Scientist: The target is General stress protein 26 from Rhodobacterales: MNETDIATFWDRLTNIGAGLLGTDNGAARMVPMSHQLLEGDPTIWFITARDTDLAEAVEHGVQPASFVVAEGGKGLYAIIRGALAQNKDPALRDALWSTVADSWFKRGKSDPDVGILGLVPDSAEVWLTPTSGLSFAFNVVRAKVTGEQPDIGSHGTLTQADLVRRRAAA

The starting design is a 75-residue minibinder: SDAAARIIAEFRRAYRTNGPEQRDGLIHLLAQALLDANGLKPSKRLPFIDGRVFFEEDDPDFERAYAAMKRELEQ

Predicted structure:
């Protein structure tokens, strides 16, 4: 994939609200997680609670993990693999903090139950499709039977080197 | 179609292996994606934290999308 496709990937990922996050060894099963991106930062960030499977899985070190996004209406399907780790930097927590996180954590951003996870991507398989694509529900049904919905657009693999060049996007 | 098959398998596996709150969150995520893909009125949504979403949307289009995605994932 070229430099324009890399920029498009990050732009579309910024406009997507959530995907599935889990560890590759299955210690934390894939669950819906809203991600956040910081300008010029290729790490994919997540706010979590301390006593979750994801937080526990990375408690003692970095874990191979995957983040899967499927937003045909926004023209992106992706399987992003990388290294998932907790981050304890208060400046990062403050930068990621949001009004919704206030609703989740009654004691605010200093709540000891707040955890921050970062997925440092090392590869991504990416499909950039027209934003007028068919609904994901129809693809679920058809993929079981026919697979008649061809992907029109760009498909490829982004390497770690491709992904860390994010500073031009966002 | 290849992207659809691979990603659908991940969503179905996540549905089968998780508990009720994560299943509800997964259905909610797919229902929002279905509305977006059909150009319908976007539902107001809260971020997902740990597989959960805490805000219920009172929108007939969302309710139909939710029911459709629940049926598909339960097959």
């Amino acid at each position: 994939m070229n430099e324009t496709d890399i920029a498009t990937f990050w732009d579309r990922l910024t406009n997507i609200g959530a995907g599935l996050l889990g560890t590759d060894n299955g210690a934390a099963r894939m669950v819906p997680m809203s991600h956040q991106l910081l300008e010029g930062d290729p790490t994919i960030w997540f706010i979590t609670a301390r006593d979750t499977d994801l937080a526990e899985a990375v408690e003692h070190g970095v874990q191979p993990a995957s983040f899967v996004v499927a937003e045909g209406g926004k023209g992106l399907y992706a399987i992003i693999r990388g290294a998932l780790a907790q981050n304890k930097d208060p400046a990062l927590r403050d930068a990621l903090w949001s009004t919704v996180a206030d609703s989740w954590f009654k004691r605010g951003k200093s709540d000891p139950d707040v955890g921050i996870l970062g997925l440092v991507p090392d590869s991504a398989e990416v499909w950039l499709t027209p934003t007028s694509g068919l609904s994901f529900a129809f693809n679920v049904v058809r993929a079981k039977v026919t697979g008649e919905q061809p992907d029109i657009g760009s498909h490829g693999t982004l390497t770690q080197a491709d992904l860390v060049r994010r500073r031009a996007a966002a | 179609s290849d992207a659809a098959a691979r990603i659908i398998a991940e969503f179905r596996r996540a549905y089968r292996t998780n508990g009720p709150e994560q299943r509800d969150g997964l259905i909610h995520l797919l229902a929002q994606a279905l509305l977006d893909a059909n150009g319908l009125k976007p539902s107001k949504r809260l971020p997902f934290i740990d597989g959960r979403v805490f805000f219920e949307e009172d929108d007939p289009d969302f309710e139909r999308a939710y029911a459709a995605m629940k049926r598909e994932l339960e097959q």

Where do they meet?

Colleague: The binder's first two helices lie across target strands bearing L20, V68 and A70, beside the target's F136 and V140. A binder loop reaches toward target S34, T48 and W104. All structures and binding outcomes here are computer predictions, not measurements.

Scientist: With that design as the baseline, what do I8L in helix 1 and E63Q in helix 3 do?

Colleague: Predicted affinity is about the same, so the baseline stays. Binder I8 rests against target F136 and V140, whereas leucine only grazes V140, suggesting that this packing has some slack. Position 63 has no steady target contact either way.

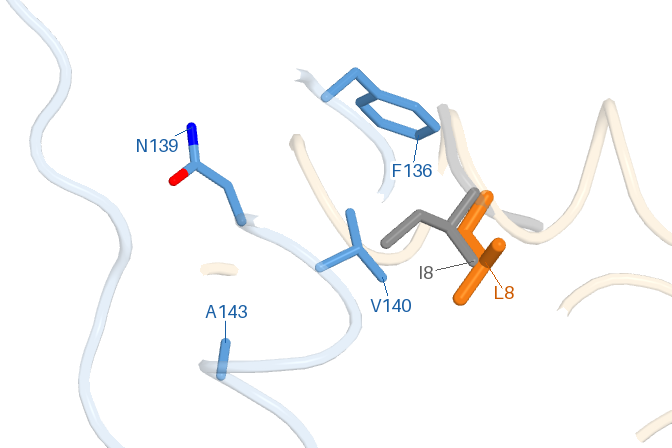
I8L near target F136 and V140, with the old side chain gray, the new one orange and target residues blue. Here and below, any dashes link polar atoms that lie close in one sampled model; only those that persist from model to model count as bonds in the text.

Scientist: What about the loop replacements N18E and D50Y?

Colleague: Predicted affinity is far lower. Binder N18 originally hydrogen-bonds to the backbone of target M30, and D50 to target T48 and the A49 backbone. Larger side chains may disrupt those bonds, but the variant cannot be placed reliably, so its contacts are unknown.

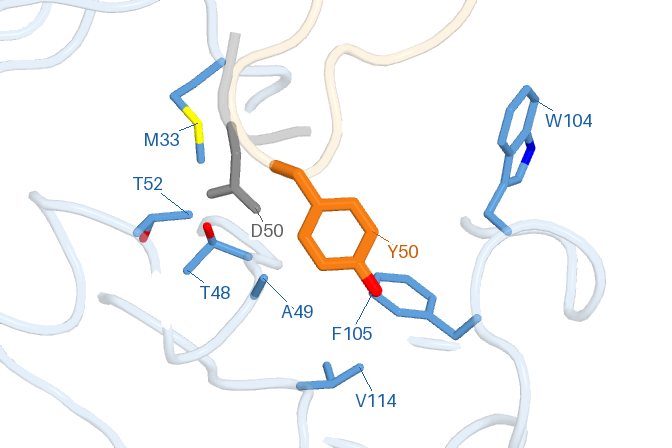
D50Y beside target T48, A49 and T52.

Scientist: And D50E with F54K, in the same loop?

Colleague: There is little change in predicted affinity. Glutamate keeps the charge but reaches farther, hydrogen-bonding to target T52 instead of T48 and A49. Lysine lies against target W104, as phenylalanine does. Neither is kept.

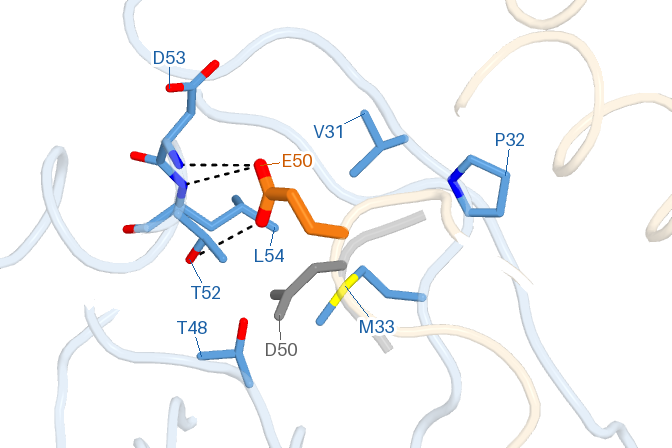
D50E with target T48, T52 and L54.

Scientist: How about S1Q at the N-terminus and Q22Y in helix 2?

Colleague: This variant has lower predicted affinity. Position 1 loses a glancing contact with target Q149, while tyrosine still meets target V31. Elsewhere, binder D50 loses its hydrogen bonds to target T48 and A49, which may contribute.

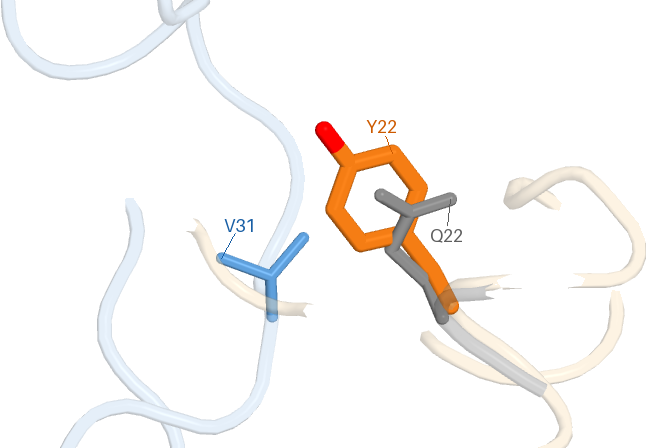
Q22Y next to target V31.

Scientist: What if helix 1 takes A3R and R6H?

Colleague: Predicted affinity is essentially unchanged, and the baseline stands. Position 3 still touches target W127. Histidine trades R6's salt bridge with target E125 for a hydrogen bond and also meets W127, perhaps an even exchange.

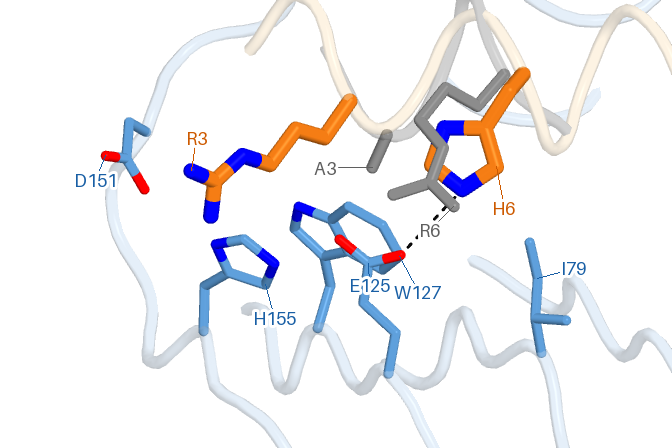
R6H and A3R near target E125 and W127.

Scientist: Back in the loops, what comes of N18F and D50N?

Colleague: Much lower predicted affinity, with no dependable bound structure. Phenylalanine's side chain cannot make N18's hydrogen bond to target M30, and asparagine removes D50's charge near target T48. Either could be responsible.

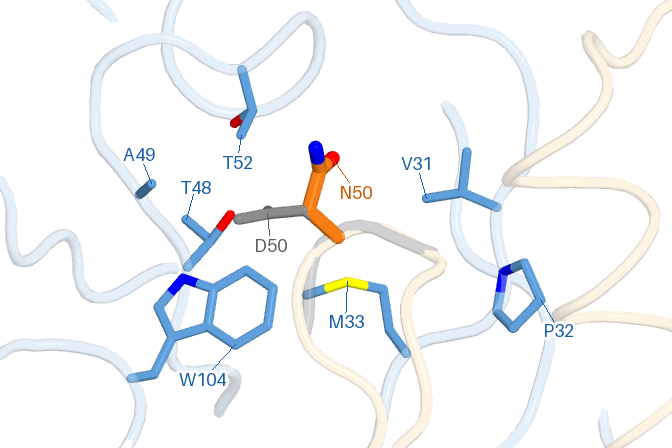
D50N beside target T48, A49 and T52.

Scientist: And N18S with another loop replacement, G51N?

Colleague: Again predicted affinity is far lower, and the binder's placement is uncertain. In the baseline, G51 forms a backbone hydrogen bond with the backbone of target P32. Glycine may permit a shape that asparagine resists, or serine may be too short to reach target M30.

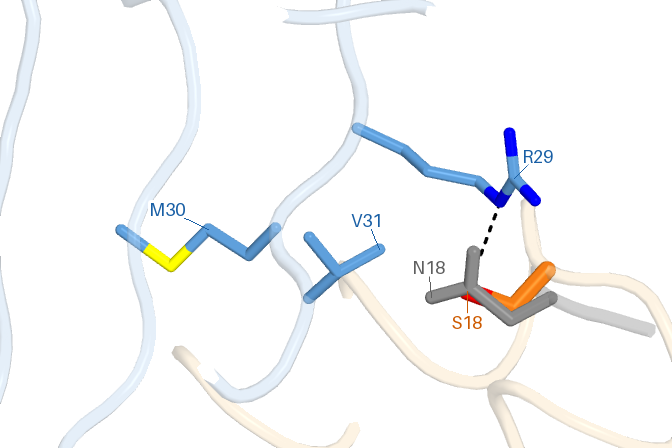
N18S alongside target R29, M30 and V31.

Scientist: What happens with A37E in helix 2 and P47F in the loop?

Colleague: Predicted affinity is far higher, and this variant becomes the baseline. Alanine touches only target S135; glutamate also lies against target F136 and hydrogen-bonds to the backbone of F136 and A137. Backbone NH groups are good partners for a carboxylate. Phenylalanine keeps proline's contact with target V100 and adds S34. Binder R12 also gains a hydrogen bond to the target's V140 backbone. The two replacements' shares cannot be separated.

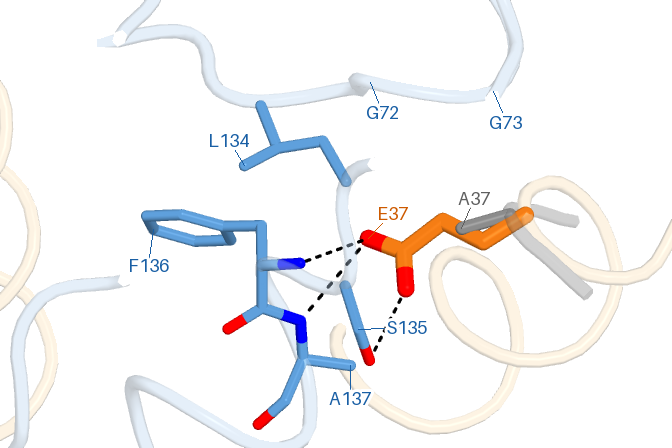
A37E with target S135, F136 and A137.

Scientist: From there, what about A5E in helix 1 and G25A in helix 2?

Colleague: They lower predicted affinity. Glutamate loses a faint contact with target V145, while alanine's methyl group meets target P32 more fully than glycine does. These contacts do not explain the drop.

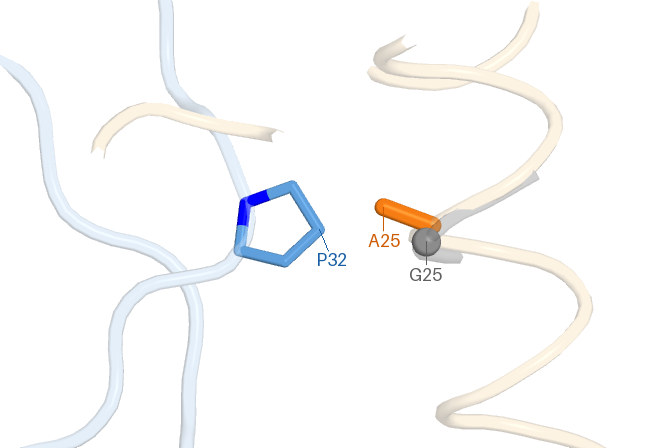
G25A next to target P32.

Scientist: How do F11V in helix 1 and F47H fare?

Colleague: Predicted affinity comes out lower. Binder F11 spans target L20, A70, F136 and V140, but the smaller valine reaches only L20 and V140. Histidine keeps F47's partners, though its more polar ring may suit target V100 less well.

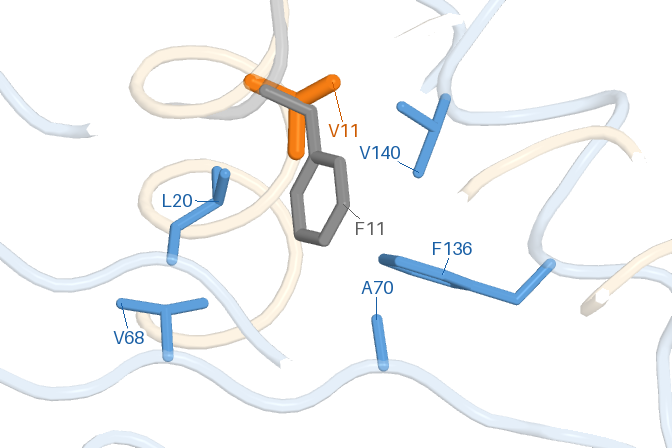
F11V among target L20, A70, F136 and V140.

Scientist: And Q32N in helix 2 with F47A?

Colleague: That pair also gives lower predicted affinity. Asparagine loses a marginal contact with target E71, and alanine retains target V100 but not S34. Shortening both side chains plausibly leaves less surface covered.

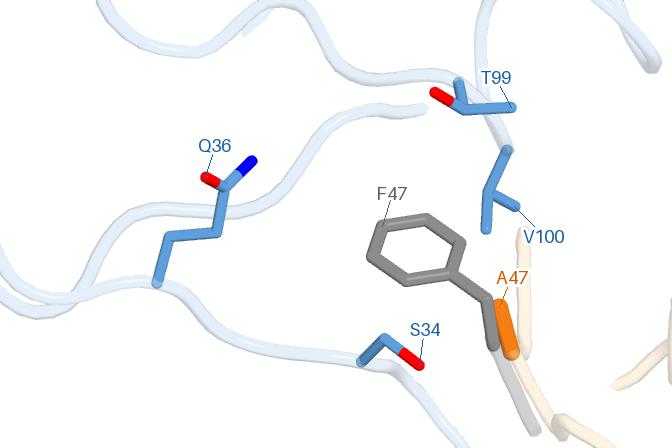
F47A near target S34 and V100.

Scientist: What of E37F with the loop replacement I49S?

Colleague: Predicted affinity is lower than the baseline's. Phenylalanine cannot make glutamate's hydrogen bonds to the target backbone and only brushes target G73. Serine bonds to the backbone of target I47 but gives up isoleucine's packing against I47, T48 and W104. Both losses could matter.

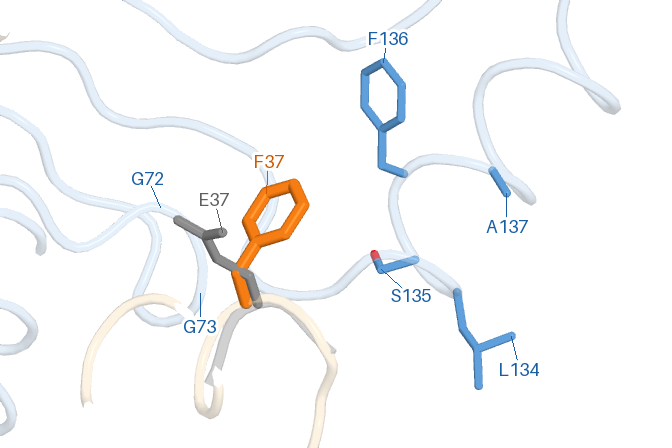
E37F with target G73, S135, F136 and A137.

Scientist: Suppose the loop takes F47Y and R52W?

Colleague: The result is lower predicted affinity. Tyrosine adds a hydrogen bond to target Q36, and tryptophan sits against target W104 as arginine does. However, binder F11 and R12 lose their packing with target V140, which may outweigh the new bond.

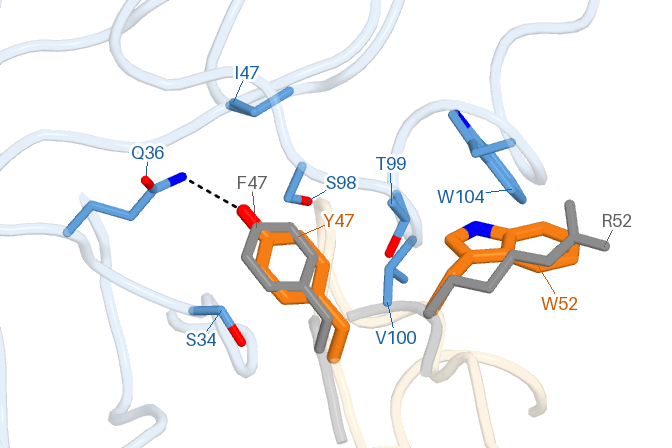
F47Y and R52W near target Q36, V100 and W104.

Scientist: What about N18K, with L30W in helix 2?

Colleague: Predicted affinity falls far lower. Lysine keeps a hydrogen bond to the target's M30 backbone and adds one to that of R29. Tryptophan, though, loses leucine's contact with target V140 and finds no steady partner. Its bulk may fit poorly, although lysine could share the blame.

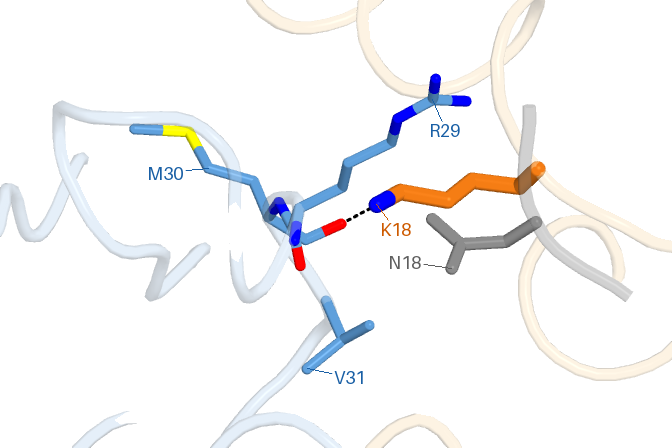
N18K alongside target R29, M30 and V31.

Scientist: And L30A with I49K?

Colleague: This too has much lower predicted affinity. Alanine also loses target V140, so position 30 may need something of leucine's size. Lysine keeps target T48 but exchanges I47 and W104 for F105, bringing a charge to a largely nonpolar patch.

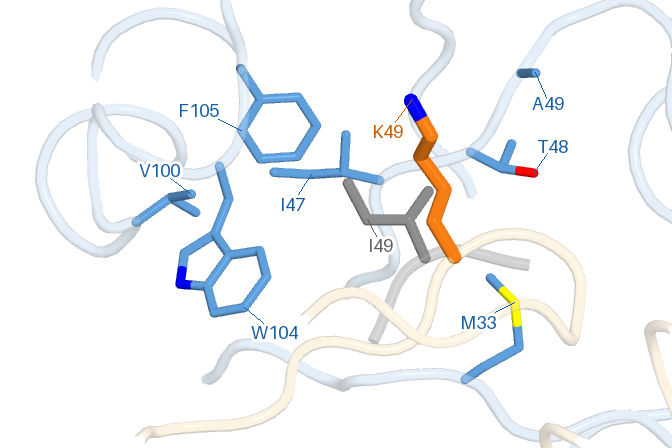
I49K among target I47, T48, W104 and F105.

Scientist: How does a variant with F11L and R52L compare?

Colleague: Its predicted affinity is lower. Of F11's target partners, leucine keeps only L20, so being hydrophobic may not suffice without the ring's reach. Position 52 also loses its contact with target W104.

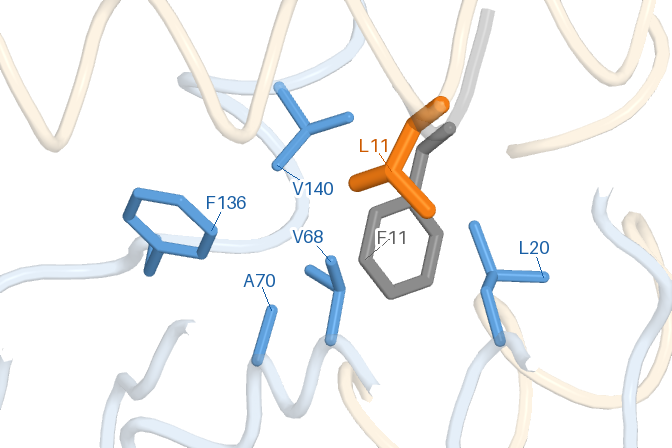
F11L with target L20, A70, F136 and V140.

Scientist: What about F11A, with L34Q in helix 2?

Colleague: Predicted affinity is lower here as well. Alanine scarcely reaches target L20, and the polar glutamine loses leucine's contacts with target A137 and F138. Reduced hydrophobic packing at either position is a likely cause.

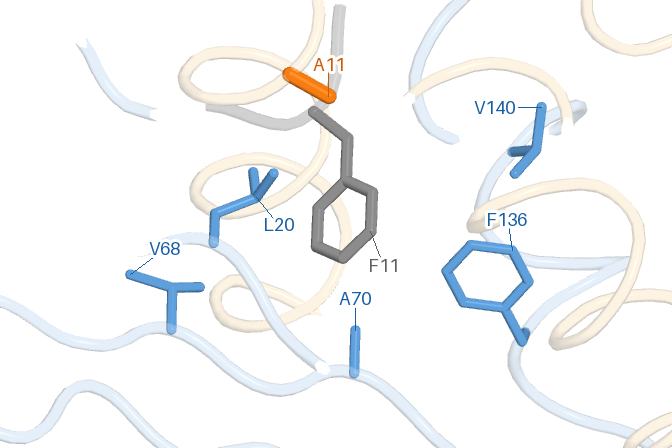
F11A near target L20, A70 and F136.

Scientist: And D36H in helix 2 with F54L?

Colleague: Predicted affinity is higher, and both enter the baseline. Aspartate forms a salt bridge with target K74 but sits near the negative target E71. Histidine hydrogen-bonds to E71 and still touches K74, while leucine preserves the contact with target W104. Relief of charge repulsion is a plausible reason, though D36H is not seen alone and binder R12 loses its hydrogen bond to target V140.

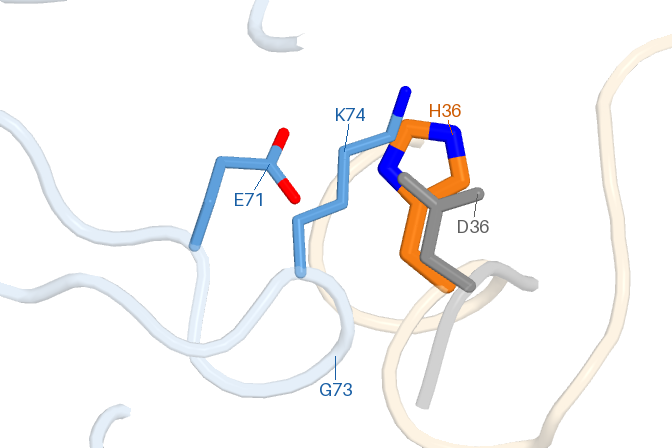
D36H beside target E71, G73 and K74.

Scientist: Which design is best overall?

Colleague: The one carrying D36H, A37E, P47F and F54L, with a confidently modelled interface and far higher predicted affinity than the start: SDAAARIIAEFRRAYRTNGPEQRDGLIHLLAQALLHENGLKPSKRLFFIDGRVLFEEDDPDFERAYAAMKRELEQ

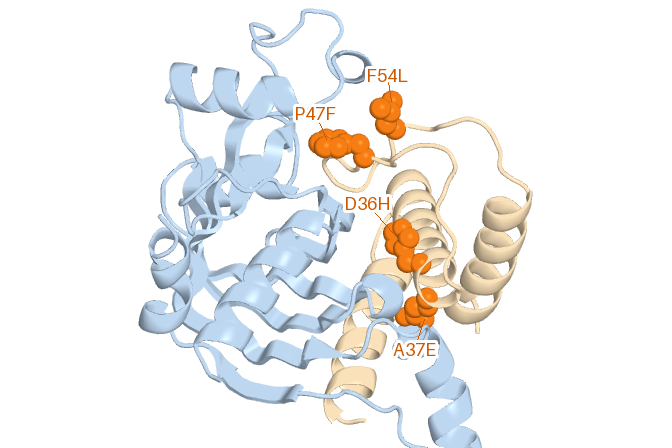
The whole final complex, with the target pale blue, the binder pale orange and side chains that differ from the start as orange spheres.

Scientist: So what does this target want from a binder?

Colleague: The predictions favor a hydrophobic helical face, with binder I7, F11, L26 and L29 over the target's strands, and L30 and L34 against target F138. Beside it, they favor polar groups with matching partners: histidine at 36 for target E71, and glutamate at 37, which in the final complex hydrogen-bonds to target Y77 and S135.

In the binder's loops, they favor phenylalanine at 47, isoleucine at 49, and the backbone pairing of F48 and G51 with target S34 and P32. Asparagine at 18 and an acidic residue at 50 supply further hydrogen bonds, while position 54 appears tolerant.

Because the replacements come in pairs, single-position lessons remain inferences. Still, the predictions argue against shrinking binder F11, changing the size of L30, making L34 or I49 polar, or replacing N18, E37, F47 or G51. An added hydrogen bond does not ensure higher predicted affinity when hydrophobic packing is lost along with it.